# A minibinder against a bacterial heavy metal-binding domain-containing protein

Target sequence: MVEPEVVKAPATTRPPIIDHPAPEWGDLWRESVQGWVREADGTKVWRPIVTTTTSVPNWEIDTNLGMVTGESACALSADRLGTLLESRAGAESLRFELASDRQIAQEAMVREAVARGAHAVIGVNLDYTPLGDCLIVTATGTAVTLRTA

Starting binder: MDDEIDRLFRAIARLYRRKKSPEAWQLIQKAIVFILAALENGDGEDDDGYFYWDPDFDLDWFLELLEEAEEEEQ

In silico complex, binder last:
Amino acid sequence: MVEPEVVKAPATTRPPIIDHPAPEWGDLWRESVQGWVREADGTKVWRPIVTTTTSVPNWEIDTNLGMVTGESACALSADRLGTLLESRAGAESLRFELASDRQIAQEAMVREAVARGAHAVIGVNLDYTPLGDCLIVTATGTAVTLRTA
Amino acid sequence: MDDEIDRLFRAIARLYRRKKSPEAWQLIQKAIVFILAALENGDGEDDDGYFYWDPDFDLDWFLELLEEAEEEEQ
């Protein structure tokens, strides 16, 4: 195994306080595998790691902070569905439309985790749940703190 | 898989236009869940997809169910 040039992970004594606006999730997804992200001004901030796995590469799970959830409000109402079913993009219109709702649900889940002091949300699962005339996107996961492996 | 996704998408579009019952809506919502799962798996460049197609899901059976629901509008 080749050892990459890796910024030394901090020793975890307490969860970091994550106090910045919601990041753009596309960039966060790639960066959050390692947790620490270098901002344009050179500062390092911790962005929550979000993963479907039960382990986090390069980290050990320290404390289980419990289950966290997030939901979209009304991901797919009947009116919106009619528009999407007429789309030239076909099935891709559904994926595109629900991508923002998946992000909203995940952001809500992550905010709950951060409020509990989590560094990561593991075991993340997405479900689609009927609620009246709407389809709701629900994200669930387990909030955890991390320590250096 | 793309052909099967297109068939499913067209089937729910037909059902949506013809039937507004709660049963039809539930089928449409279930179909949307399956389409999204299929697109996530098919869009991965390798085996690292985060969602797998439900191993118990029978697409051909589900398409027949949608067709039957559509015909009940008649």

The starting design lays two helices against the target. From the first, Phe9, Ile12 and Tyr16 gather around the target's Leu85. From the second, Trp25, Ile32, Ile35 and Leu36 cover the target's Leu76, Leu81, Leu94 and Tyr128, while Glu40 pairs with its Arg102. Every structure and binding outcome here is computed, not measured.

## Round 1: Ala13 to Lys, Ala37 to Gln

In the binder's first helix, Ala13 grazes the target's Leu85; in the second, Ala37 has no steady partner. With both substitutions, predicted affinity increases, and the variant becomes the current lead. Lys13 packs against Leu85 and hydrogen-bonds to its backbone, while Gln37 brushes the target's Asp127 and Tyr128. The longer reach of either may help.

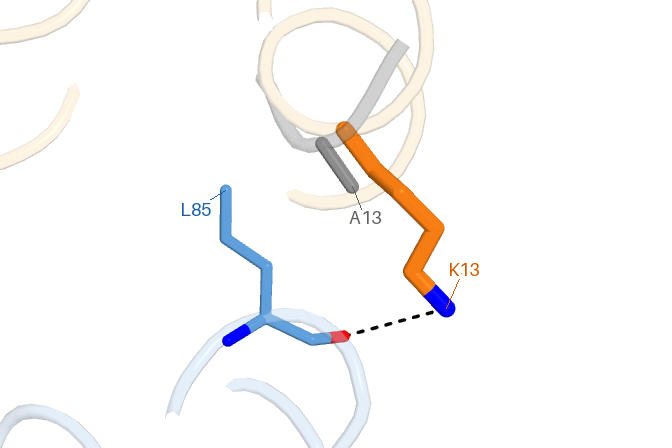
Ala13 to Lys beside Leu85, with the old side chain gray, the new one orange and target residues blue. The close-ups each come from a single predicted structure, whose polar contacts are dashed; the text goes by what most predictions agree on, which may be fewer bonds.

## Round 2: Ile35 to His, Leu39 to Lys

These second-helix residues rest on the target's Leu94 and Arg95, respectively. Per the model, the pair severely impairs recognition, leaving no reliable pose. Polar groups probably suit this greasy patch poorly, and Arg95 may repel the lysine.

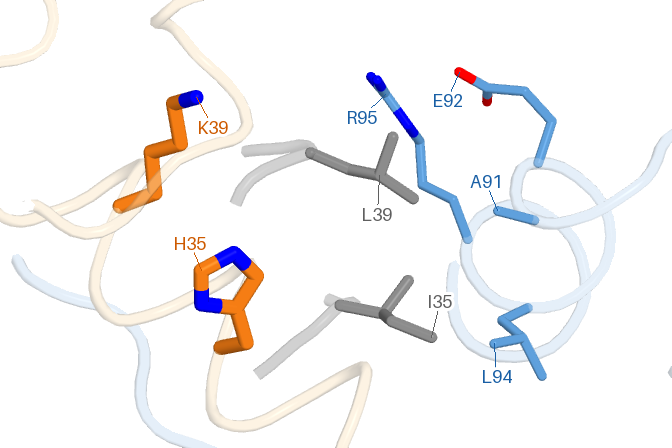
Leu39 to Lys and Ile35 to His, overlaid on the earlier pose near the target's Leu94 and Arg95.

## Round 3: Lys19 to Gln, Trp25 to Glu

The binder's Lys19 lies in a loop without steady target contact, while Trp25 covers the target's Leu81. In simulations, the variant is predicted to bind less favorably than the current lead and cannot be placed confidently. Trading an aromatic ring for a charge beside leucine is the likelier cause.

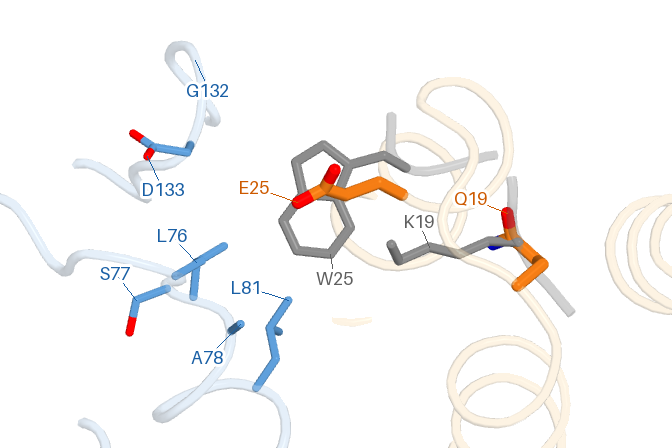
Trp25 to Glu and Lys19 to Gln, with the target's Ala78, Leu81 and Asp133.

## Round 4: Lys13 to Phe

The binder's Lys13 both packs on and hydrogen-bonds to the target's Leu85. As a result of this substitution, predicted affinity decreases, and the pose becomes uncertain. A rigid ring with no hydrogen-bond donor probably fits less well than a flexible chain.

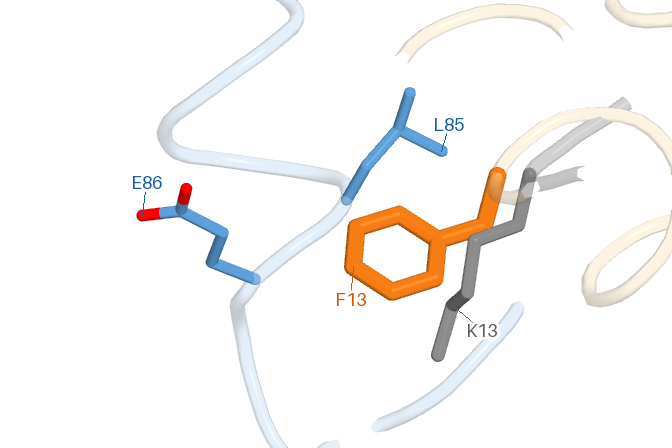
Lys13 to Phe near the target's Leu85 and Glu86.

## Round 5: Lys13 to Arg, Val33 to Ile

Lys13 meets the target's Leu85, and second-helix Val33 lies on its Tyr128 and Pro130. Per the model, the pair probably leaves recognition intact, and the current lead stays. Arg13 reproduces lysine's contacts, as another long donor might. Ile33 also reaches the target's Leu135, with no evident net benefit.

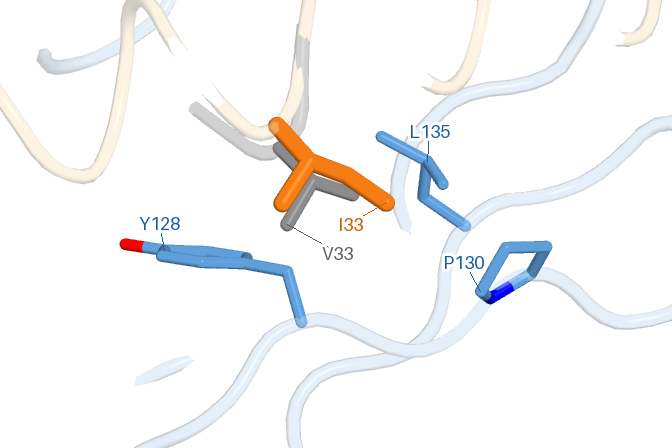
Val33 to Ile beside the target's Tyr128, Pro130 and Leu135.

## Round 6: Gln29 to Arg

Gln29, in the second helix, touches the target's Pro130 and hydrogen-bonds to the backbone of its Gly132. In simulations, the variant is predicted to bind more favorably, and it becomes the current lead. Arg29 bonds instead to the target's Leu76 backbone and packs against Leu76, Leu81 and Asp133. Its long stem and charged tip seem well matched to this mixed surface, although the binder's Lys13 loses its hydrogen bond.

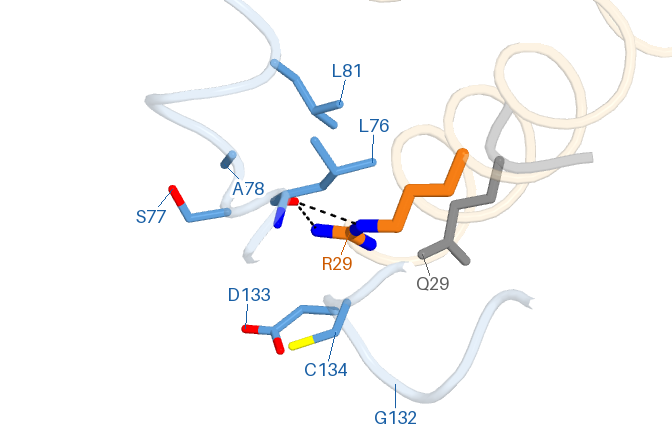
Gln29 to Arg among the target's Leu76, Leu81, Gly132 and Asp133.

## Round 7: Arg29 to Val, Glu40 to Lys

Arg29 holds the target's Leu76 backbone, and Glu40, further along the helix, hydrogen-bonds to its Tyr128. With these substitutions, predicted affinity falls sharply and no dependable pose emerges. Valine lacks arginine's reach, and lysine brings positive charge toward the target's Arg95 and Arg102; either could be responsible.

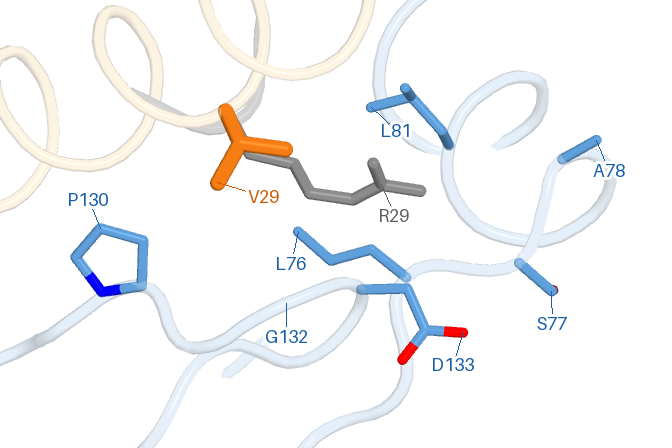
Arg29 to Val near the target's Leu76, Leu81 and Asp133.

## Round 8: Gln26 to Glu, Ile35 to Ala

In the second helix, Gln26 bonds to the target's Gly132 backbone and Ile35 covers its Leu94. Per the model, recognition is greatly impaired, with no trustworthy pose. Glutamate cannot donate a hydrogen bond as glutamine does, and alanine may leave Leu94 poorly covered.

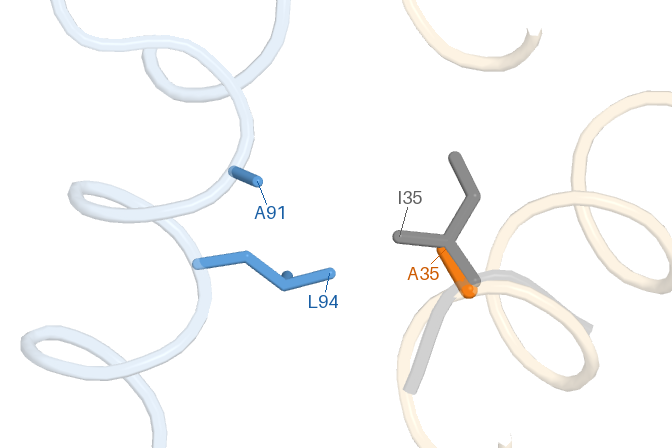
Ile35 to Ala beside the target's Ala91 and Leu94.

## Round 9: Leu36 to Tyr, Leu39 to Tyr

The binder's Leu36 nestles among the target's Leu94, Arg95, Leu98 and Tyr128, and Leu39 leans on Arg95. In simulations, the variant is expected to bind far less favorably, and its position is unresolved. Two aromatic rings may be too bulky here.

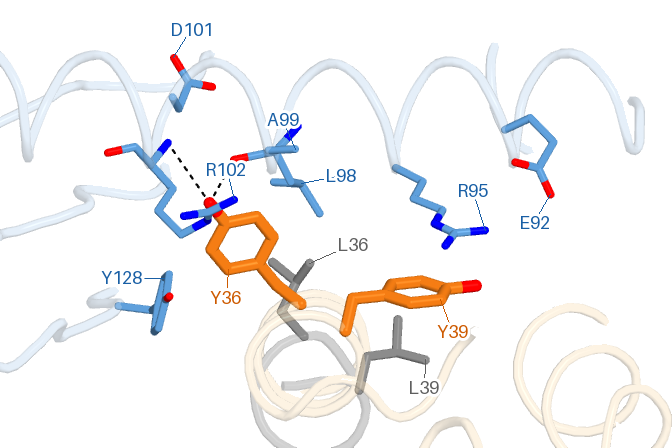
Leu36 to Tyr and Leu39 to Tyr near the target's Arg95, Leu98 and Tyr128.

## Round 10: Glu40 to Asp, Trp61 to Gln

Glu40 packs and hydrogen-bonds with the target's Tyr128, while third-helix Trp61 has no steady target contact. As a result of the pair, predicted affinity increases, giving a new current lead. Asp40 keeps the Tyr128 contacts and adds a salt bridge to the target's Arg95, perhaps because the shorter chain places its charge better. Gln61 stays off the interface, but an indirect contribution is possible.

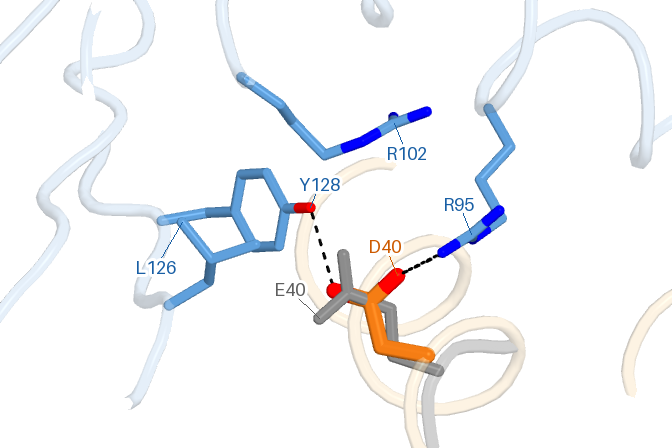
Glu40 to Asp among the target's Arg95, Arg102 and Tyr128.

## Round 11: Lys13 to Ala, Arg29 to Tyr

Lys13 rests on the target's Leu85, and Arg29 engages its Leu76, Leu81 and Asp133, the last through a salt bridge. Per the model, the pair strongly impairs recognition. Ala13 only skims Leu85. Tyr29 keeps the Leu76 backbone bond but packs on the target's Pro130 instead, suggesting that the lost packing and charge pairing matter.

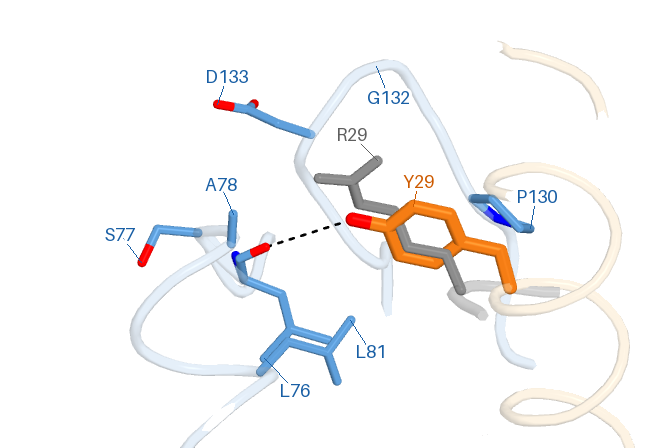
Arg29 to Tyr near the target's Leu76, Pro130 and Asp133.

## Round 12: Asp6 to Glu, Ile12 to Ala, Val33 to Ala

In the first helix, Asp6 sits near the target's like-charged Glu92, and Ile12 touches its Leu85. Val33 covers the target's Tyr128, Pro130 and Leu135. In simulations, the variant is predicted to bind more favorably, and it takes over as the current lead. Glu6 hydrogen-bonds to the target's Ala91 backbone, while both alanines give up some packing. The binder's Lys13 and Gln37 bond to the backbone of the target's Leu85 and Leu126, respectively. Reduced repulsion or closer seating could explain the gain.

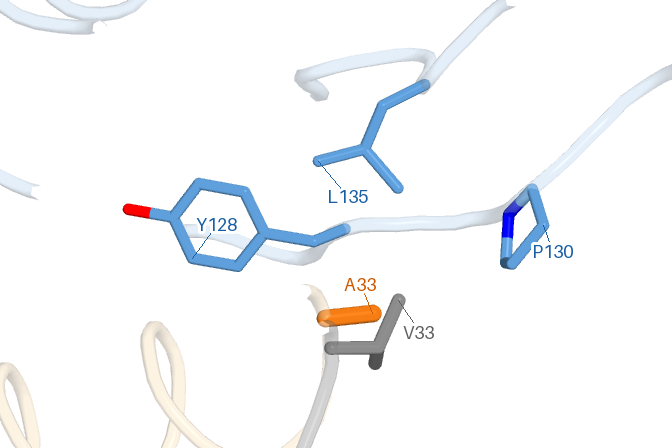
Val33 to Ala beside the target's Tyr128, Pro130 and Leu135.

## Round 13: Arg29 to Ala, Ile32 to Gln, Ile35 to Tyr

These second-helix residues together cover the target's Leu76, Leu81 and Leu94. With all three replaced, predicted affinity drops steeply and no convincing pose remains. Lost reach at 29, polarity at 32 and bulk at 35 could each disrupt the hydrophobic seam.

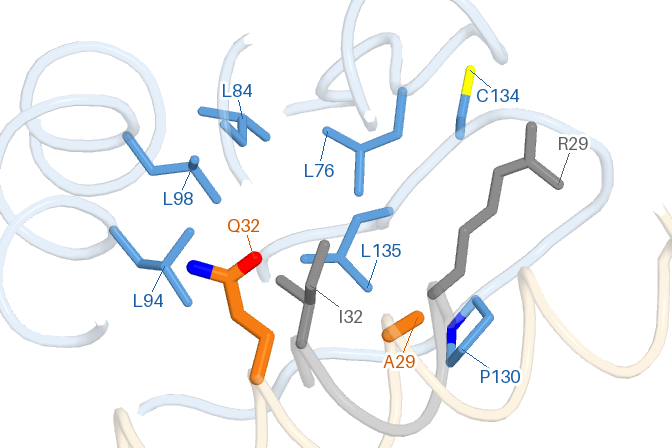
Arg29 to Ala and Ile32 to Gln, overlaid on the earlier pose near the target's Leu76 and Leu94.

## Round 14: Gln26 to Phe, Asn41 to Arg, Gln74 to Asn

The binder's Gln26 bonds to the target's Gly132 backbone; its Asn41 and terminal Gln74 lack steady partners. Per the model, recognition probably remains intact, and the current lead is kept. Phe26 merely brushes the target's Pro130 and the other two stay clear, so the Gly132 bond appears dispensable.

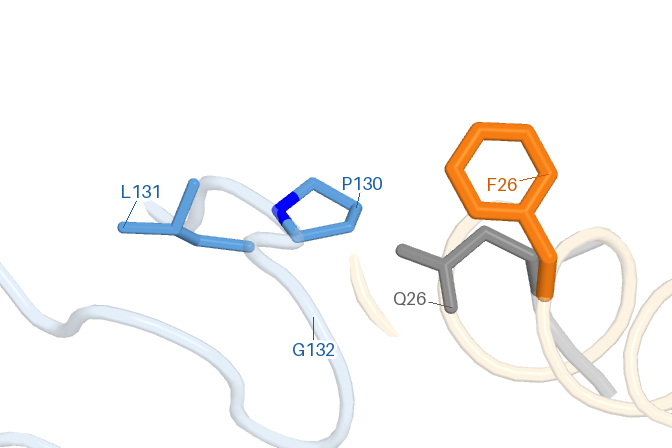
Gln26 to Phe near the target's Pro130 and Gly132.

## Round 15: Phe9 to Val, Tyr16 to Trp, Asp40 to Glu

Phe9 covers the target's Leu85, Gly90, Ala91 and Leu94. Tyr16 bonds to its Ala78 backbone, and Asp40 bridges its Arg95 and Arg102. In simulations, the variant is expected to bind less favorably than the current lead. Val9 touches only Ala91, Trp16 bonds to the target's Glu86 instead, and Glu40 loses Arg102. The lost packing at 9 is a plausible cause, though not an isolated one.

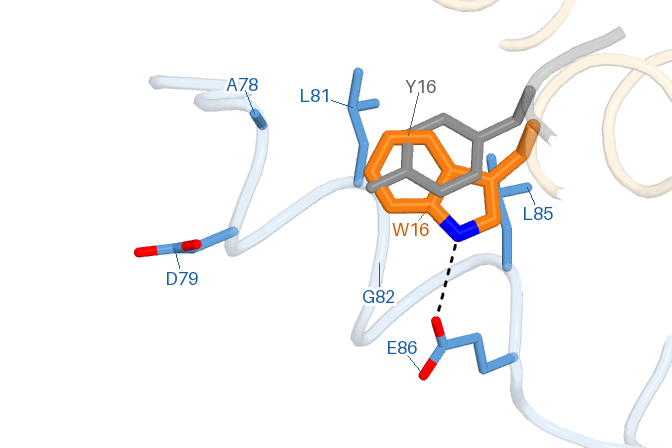
Tyr16 to Trp near the target's Ala78, Leu85 and Glu86.

## Round 16: Lys30 to Met, Phe51 to Asp

Second-helix Lys30 lies against the target's Pro130, while loop residue Phe51 has no steady target contact. With both substitutions, predicted affinity holds, and the current lead stands. Met30 packs on the same proline and Asp51 finds no partner, suggesting that position 30 does not need its charge.

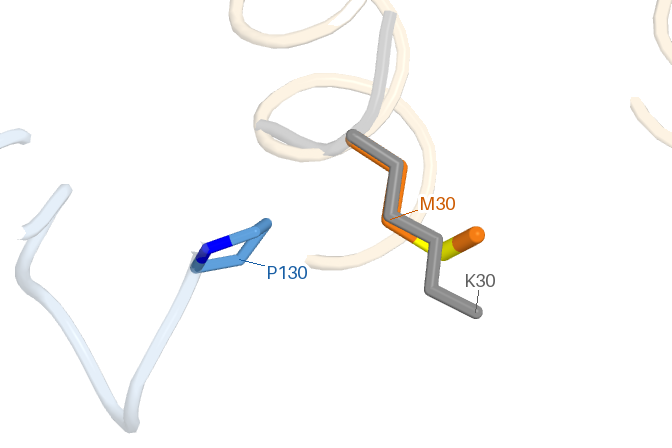
Lys30 to Met against the target's Pro130.

## Round 17: Asp48 to Tyr, Asp58 to Asn

Neither of these binder loop residues steadily touches the target. Per the model, the pair probably impairs recognition. The replacements make no lasting contact either, so local interactions do not explain the result, although the binder's Asp43 loses a salt bridge to the target's Arg95 and Lys30 leaves its Pro130.

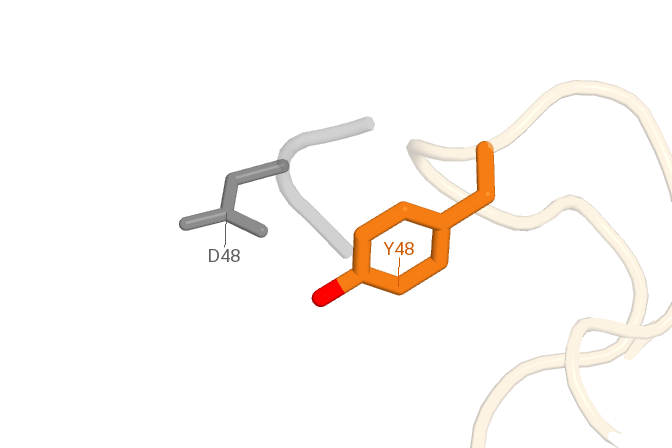
Asp48 to Tyr, with the old binder overlaid on the new pose and no target residue close enough to draw.

## What the target wants

The best design comes from round 12 and is predicted to bind far better than the start, with a confidently modelled interface. It carries Glu6, Ala12, Lys13, Arg29, Ala33, Gln37, Asp40 and Gln61.

Final binder: MDDEIERLFRAAKRLYRRKKSPEAWQLIRKAIAFILQALDNGDGEDDDGYFYWDPDFDLDQFLELLEEAEEEEQ

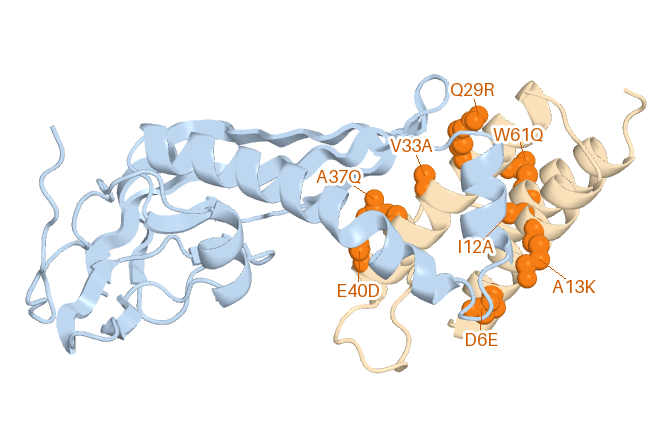
The final complex, target pale blue and binder pale orange, with side chains that differ from the start as orange spheres.

The predictions favor a hydrophobic core over the target's Leu76, Leu81, Leu85 and Leu94, supplied by aromatic binder residues at 9, 16 and 25 and branched aliphatic ones at 32, 35 and 36, with Leu39 alongside. Around it, they favor Arg at 29, a long donor such as Lys or Arg at 13, and Asp at 40 facing the target's Arg95 and Arg102. Binder positions 12 and 33 accept alanine, and 26 and 30 tolerate some variation.

The predictions disfavor a phenylalanine at 13. They also argue against polar or oversized replacements in the core, shortening 9, 29 or 35, and positive charge at 39 or 40, though these warnings rest on combined substitutions.